Mutations in an antibody Fv designed against ribosomal protein uL29

The target is bacterial large ribosomal subunit protein uL29, with the sequence: MKVKELRELTLEDLKSRISETRKELVDLRFQHAMRKLENTAKLKSTRRSLSRMLTVEAEMLDQAKEESSK

The starting Fv, its heavy (HC) and light (LC) chains each numbered sequentially, is: VH: EVQLVESGGGLVQPGKSLKLSCEASGFTFSDFDMHWVRQAPGRGLESVAYILDDGGVTKYADAVKGRFTVSRDNAKNLLFLQMNILKSEDTAMYYCARDEDLTFYWGQGTMVTVSS VL: DIQMTQSPSSLPASLGDRVTINCQASQDIEKFVNWYQQKPGKAPKLLIYYTSKLADGVPSRFSGSGSGRDSSFTISSLESEDIGSYYCQQSFQLPYTFGPGTKLEIK

All structures and binding outcomes described here are computed predictions, and none comes from an experiment.

The first variant combines HC D31Y, HC L52F and LC E30D, and predicted affinity decreases from that of the starting design. HC Y31 still lies against target K44 but cannot form the aspartate's salt bridge, while HC F52 exchanges contact with target R52 for T55. LC D30 gains a salt bridge to target K23, apparently too little to compensate.

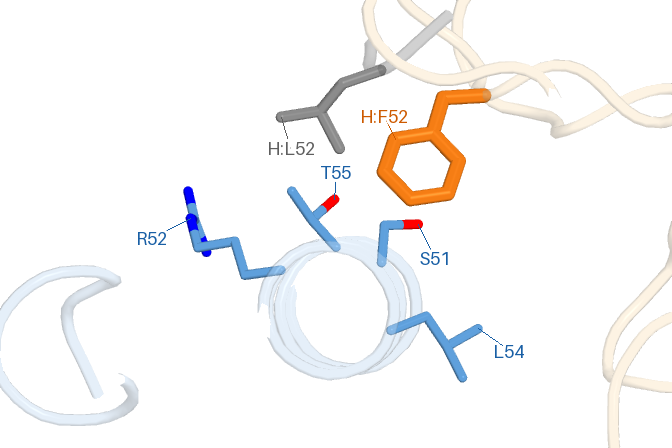
HC L52F beside target S51, R52 and T55, with the old side chain gray, the new one orange and target residues blue. The close-ups each come from a single predicted structure, whose polar contacts are dashed; the discussion ignores those that don't recur across predictions.

With HC D53Q, HC L102V, LC Y50N and LC Y96W, predicted affinity decreases. In CDR-H2, neutral HC Q53 replaces salt bridges to target R48 and R52 with a hydrogen bond to S51. The shorter HC V102 leaves target L25 and L50 for V26, and the Fv shifts. Lost charge pairing and nonpolar contact are both plausible costs.

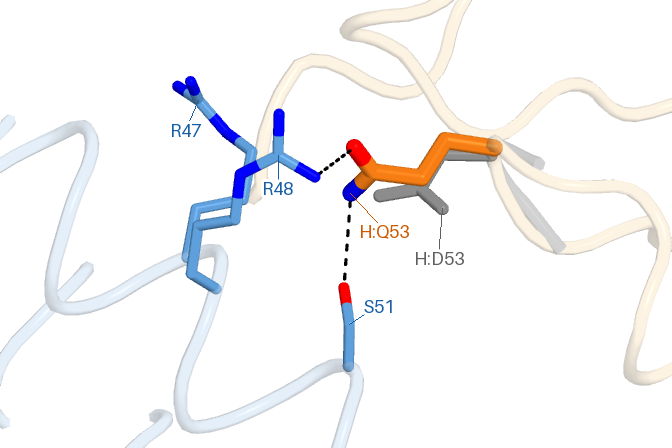
HC D53Q with target R47, R48 and S51.

HC D33N with HC D53E leaves predicted affinity essentially unchanged, and the starting design remains the running best. HC N33 preserves the hydrogen bond to target S51, which evidently needs no charge. HC E53 loses target R52 but still pairs with R48 and also bonds to S51, suggesting that either acid can serve here.

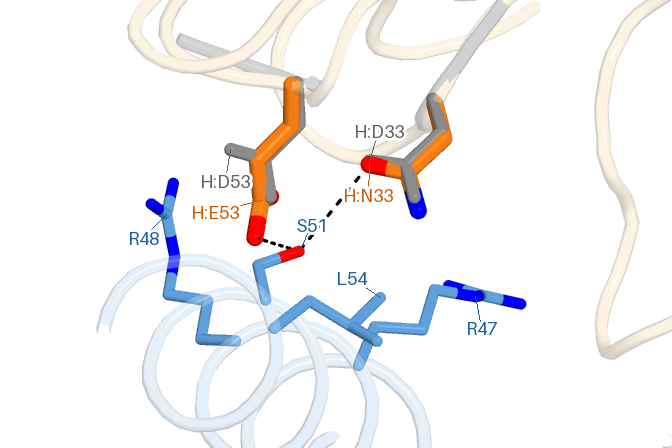
HC D53E and HC D33N with target R47, R48, S51 and L54.

The next variant carries HC F32G, HC D33F, HC Y50H and HC D101S. Predicted affinity increases, making it the running best. In a shifted pose, HC F33 in CDR-H1 covers target L50, S51 and L54, where the aspartate only hydrogen-bonded to S51. HC G32 and HC H50 lose their predecessors' contacts, and HC S101 in CDR-H3 gives up a salt bridge to target R47 but rests against R29. Burying the target leucines may outweigh these losses, although no mutation is tested alone.

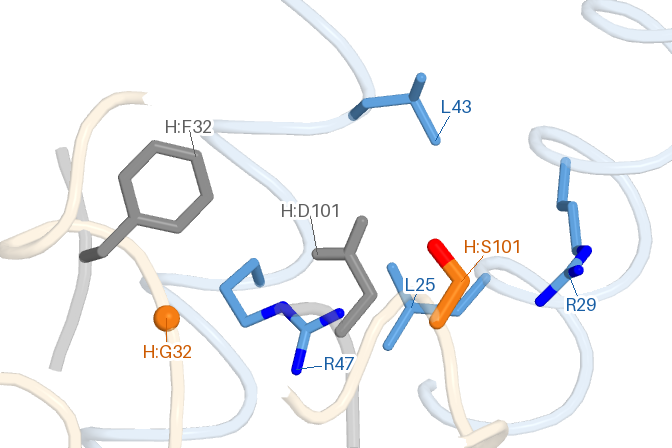
HC D101S and HC F32G with target L25, R29, L43 and R47.

Adding HC D53S and LC F32W decreases predicted affinity. The larger LC W32 in CDR-L1 extends its contacts from target R22 and K23 to V26, but nearby LC E30 loses its bonds to target S19 and K23. HC S53 keeps the hydrogen bond to target S51 without the salt bridge to R48. The extra aromatic surface seems a poor exchange for these polar interactions.

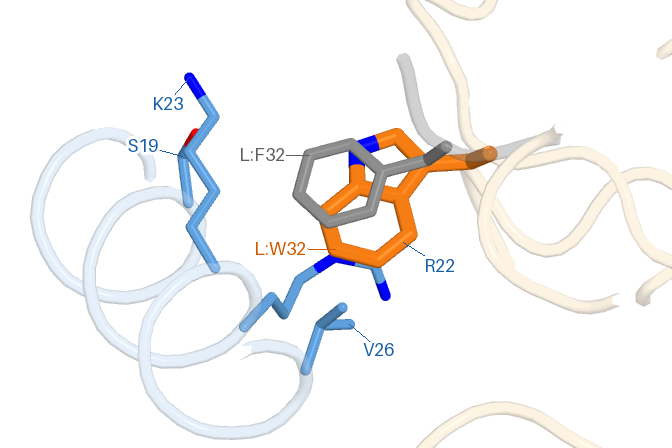
LC F32W with target S19, R22, K23 and V26.

For HC L102D with LC F32Q, predicted affinity also decreases. HC D102 trades packing against target R22 for a salt bridge to R29, and LC Q32 hydrogen-bonds to R22 but leaves K23. The Fv moves, and HC F33 comes away from target L50 and L54. New polar bonds may not repay the loss of hydrophobic contact.

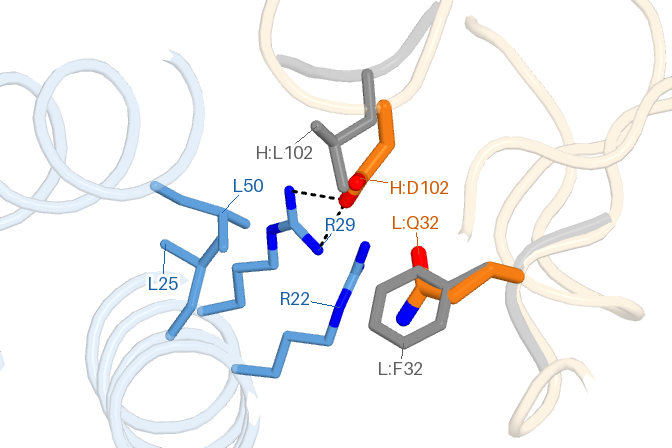
LC F32Q and HC L102D with target R22, L25, R29 and L50.

Combining HC D53Y, LC E30W, LC K53I and LC F92T decreases predicted affinity sharply. HC Y53 and LC W30 merely lie against target R48 and K23, with which the original acids formed salt bridges. LC I53 loses target V26 and only grazes F30, and the pose changes. LC T92 keeps the backbone hydrogen bond to target R22, so the removed acids are likelier causes.

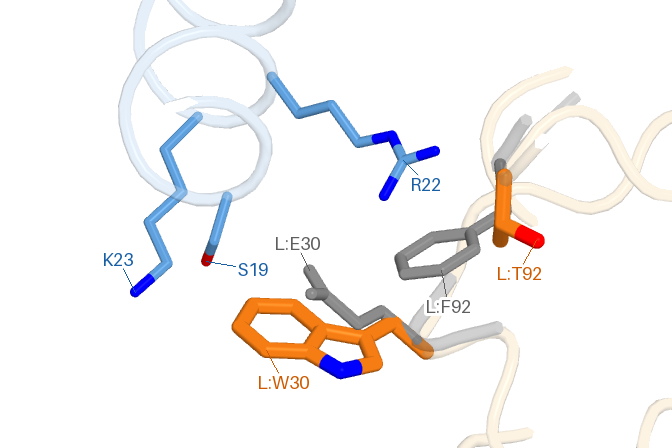
LC F92T and LC E30W with target S19, R22 and K23.

When HC F33N and HC V57A are introduced, predicted affinity decreases. HC N33 loses the ring's packing against target L50 and L54 and makes no steady hydrogen bond in its place. HC A57 only brushes the surface, where valine sat on target T55 and A58. The Fv shifts, probably less well supported by the smaller side chains.

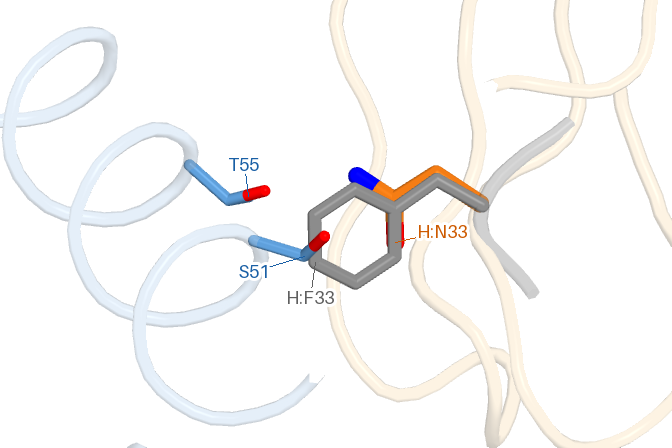
HC F33N with target S51 and T55.

HC D54P, LC E30K and LC Y50T together produce a large decrease in predicted affinity. The variant cannot be placed reliably on the target, so its contacts are unknown. The mutations remove acids that paired with target R48 and K23 and a ring that covered V26. LC K30 could also repel target K23, and proline could distort CDR-H2.

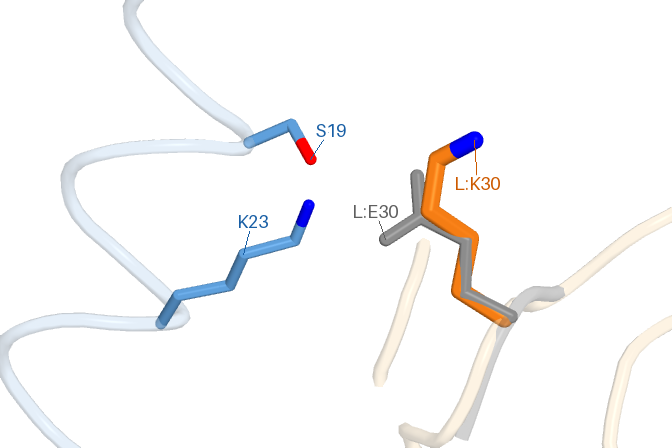
LC E30K, overlaid on the earlier pose, with target S19 and K23.

Predicted affinity decreases with HC S101T and LC S91H. HC T101 moves from target R29 to L25, R47 and L50, while LC H91, like the serine, hardly reaches target R22. In the altered pose HC F33 loses target L50 and L54, so even an added methyl group at HC 101 may displace useful packing.

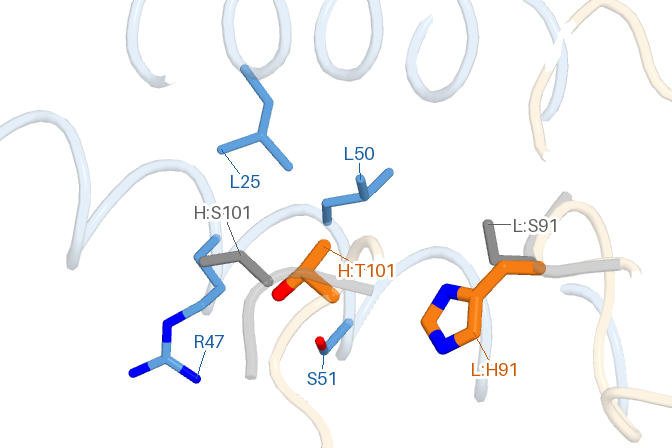
HC S101T and LC S91H with target L25, R47, L50 and S51.

A variant with HC S101Q, LC E30V and LC Y49W likewise shows a decrease in predicted affinity. HC Q101 adds hydrogen bonds to target R29 and reaches L43 and R47, and LC W49 lies against R29 as the tyrosine did. However, LC V30 loses the bonds to target S19 and K23, and another shift pulls HC F33 off the target leucines. These losses may outweigh the local gains.

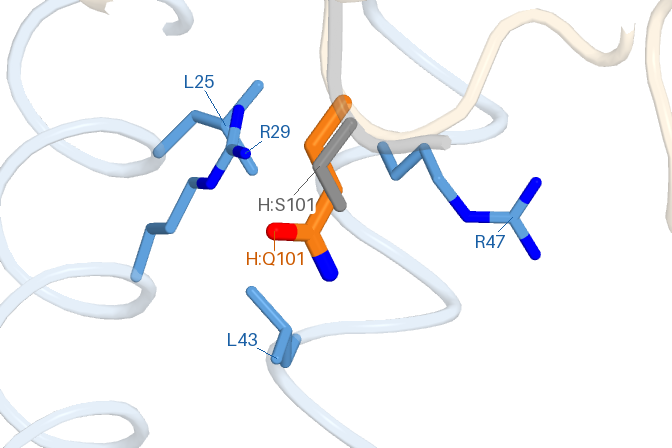
HC S101Q with target L25, R29, L43 and R47.

With HC G32Y and HC F33T, predicted affinity increases, and this variant becomes the running best. HC Y32 packs against target R47, which glycine could not reach, and HC T33 replaces the phenylalanine's packing with a hydrogen bond to target S51. As the Fv resettles, HC H50 bonds to target T55 and HC L52 returns to S51 and R52. A ring at HC 33 is thus dispensable, and an aromatic followed by a small polar residue appears to fit this helix better.

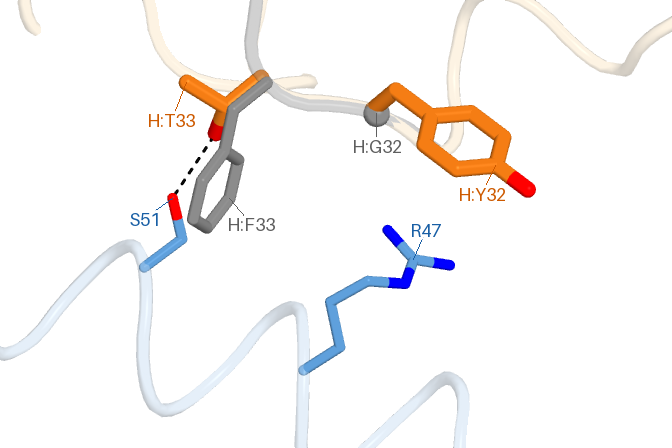
HC F33T and HC G32Y with target R47 and S51.

Introducing HC L52I, HC D53Y and HC L102Y decreases predicted affinity. HC I52 slips from target S51 and R52 to T55, and HC Y102 gains target V26 and R29 but loses L50. HC Y53 packs against target R48 and R52 and hydrogen-bonds to the latter, yet this seems not to replace the aspartate's salt bridge to R48.

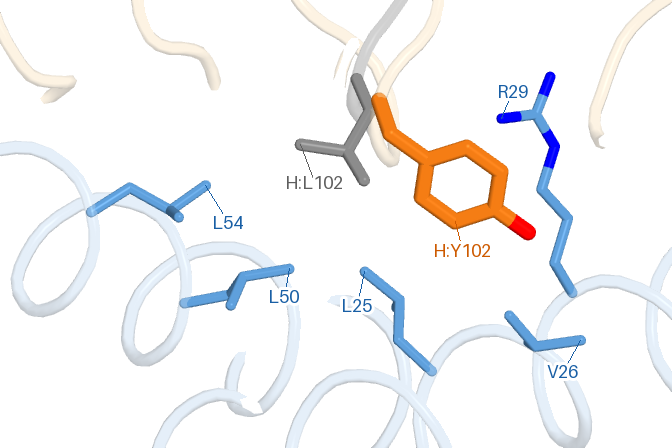
HC L102Y with target L25, V26, R29, L50 and L54.

HC T33F paired with HC S101L decreases predicted affinity substantially. HC F33 regains target L50 and L54 at the expense of the S51 hydrogen bond, and HC L101 spreads over target L25, R29 and L43 but loses the backbone bond to R29. The pose shifts, separating HC H50 from target T55 and HC L52 from S51 and R52. The added bulk may be incompatible with the fit adopted around HC Y32.

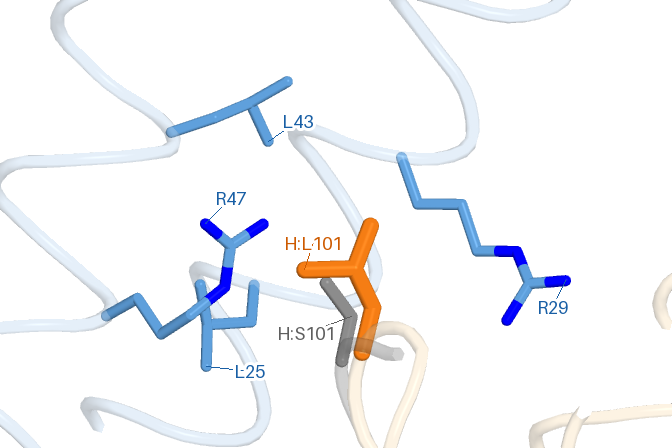
HC S101L with target L25, R29, L43 and R47.

For HC D53S with LC K53R, the decrease in predicted affinity is large. LC R53 in CDR-L2 gains a salt bridge to target D27, but HC S53 loses the one to R48. The Fv moves, breaking the bonds from HC D31, HC T33 and HC H50 to target K44, S51 and T55, respectively. The HC aspartate may help hold this whole side in position, or the arginine may pull it away.

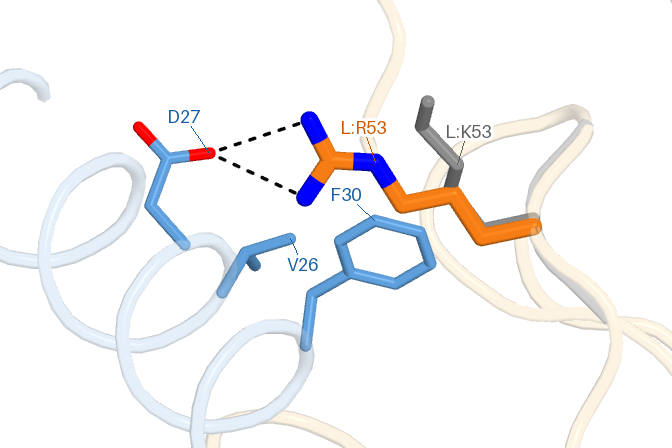
LC K53R with target V26, D27 and F30.

The combination of HC T103D, LC F32M and LC S91A increases predicted affinity and is carried forward as the running best. HC D103 forms a salt bridge with target R29, which the threonine scarcely reached. LC M32 maintains packing against target R22, and LC A91 remains marginal. HC S101 exchanges its bond to target R29 for one to the R47 backbone and also contacts L50. The new charge pair is the most evident explanation, though it is not isolated.

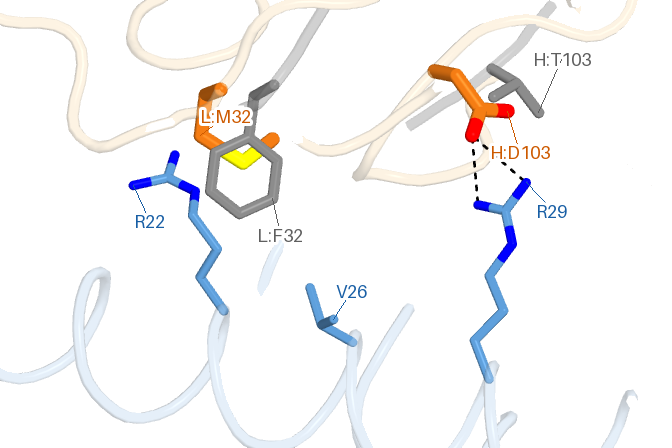
LC F32M and HC T103D with target R22, V26 and R29.

With HC S101Y, LC Y50R, LC L94V and LC Y96H, predicted affinity decreases markedly. HC Y101 packs against target L25, R47 and S51 but loses L50 and the hydrogen bond to the R47 backbone. LC R50 still contacts target V26, while bringing positive charge to an already basic surface. Either could be costly, whereas LC V94 and LC H96 largely preserve the earlier contacts at target L54.

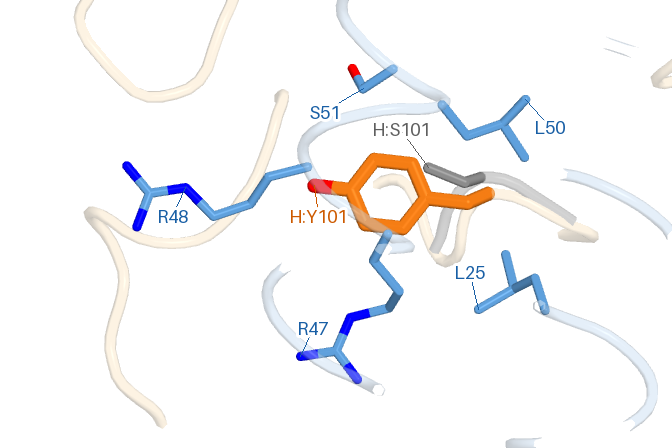
HC S101Y with target L25, R47, R48, L50 and S51.

HC S101D, HC D103T and LC F92N give a steep decrease in predicted affinity. The HC mutations restore starting residues: HC D101 pairs with target R47 but loses the bond to its backbone, and HC T103 offers target R29 a hydrogen bond instead of a salt bridge. HC L102 leaves target L25 and V26, while LC N92 adds a bond to target R22. The position of the acid in CDR-H3 may matter, although the contacts do not fully explain so large a change.

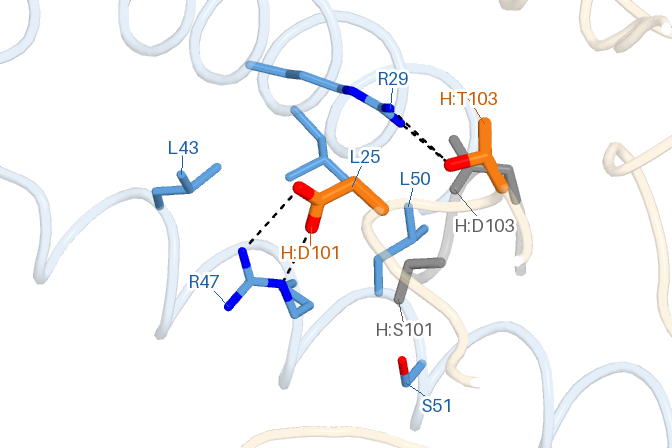
HC S101D and HC D103T with target L25, R29, R47 and L50.

The best design overall carries HC F32Y, HC D33T, HC Y50H, HC D101S, HC T103D, LC F32M and LC S91A. Its interface is modelled with confidence, and its predicted affinity is far above that of the start. Its sequence is: VH: EVQLVESGGGLVQPGKSLKLSCEASGFTFSDYTMHWVRQAPGRGLESVAHILDDGGVTKYADAVKGRFTVSRDNAKNLLFLQMNILKSEDTAMYYCARDESLDFYWGQGTMVTVSS VL: DIQMTQSPSSLPASLGDRVTINCQASQDIEKMVNWYQQKPGKAPKLLIYYTSKLADGVPSRFSGSGSGRDSSFTISSLESEDIGSYYCQQAFQLPYTFGPGTKLEIK

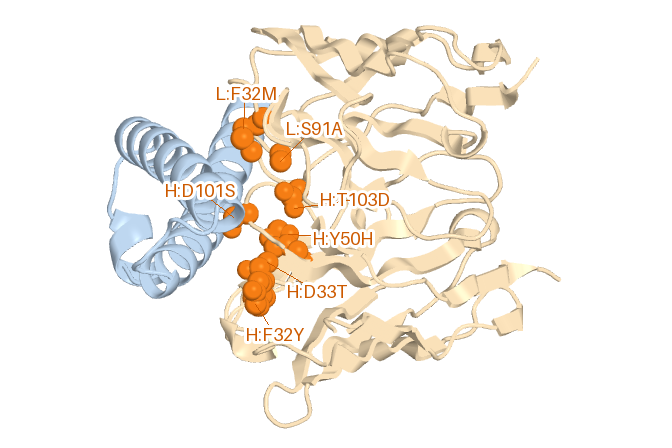
The final complex, with the target pale blue, the binder pale orange and side chains that differ from the start as orange spheres.

The predictions favor acids placed opposite this target's basic side chains: HC D31 at target K44 and R48, HC D53 at target R48 and R52, and HC D103 at target R29. LC E30 serves target S19 and, in some poses, K23. Farther along the helix, HC K59 and HC D62 pair with target D62 and K65, though neither was varied.

Between these charges, the favored arrangement has an aromatic at HC 32 against target R47, a small hydrogen-bonding residue at HC 33 for target S51, and serine at HC 101 beside the target R47 backbone. Nonpolar contact comes from HC L102 on target L25 and V26, HC L52 and HC V57 on target R52 and T55, and LC M32, LC Y50 and LC L94 on target R22, V26 and L54, respectively.

The predictions disfavor removing the acid at HC 53 or LC 30, enlarging HC S101, and replacing HC L102 or LC Y50. Because mutations were always tested in combination, these preferences are inferred from recurring patterns. An added salt bridge or a larger contact patch generally fails to raise predicted affinity when it comes with a shift that breaks established contacts elsewhere.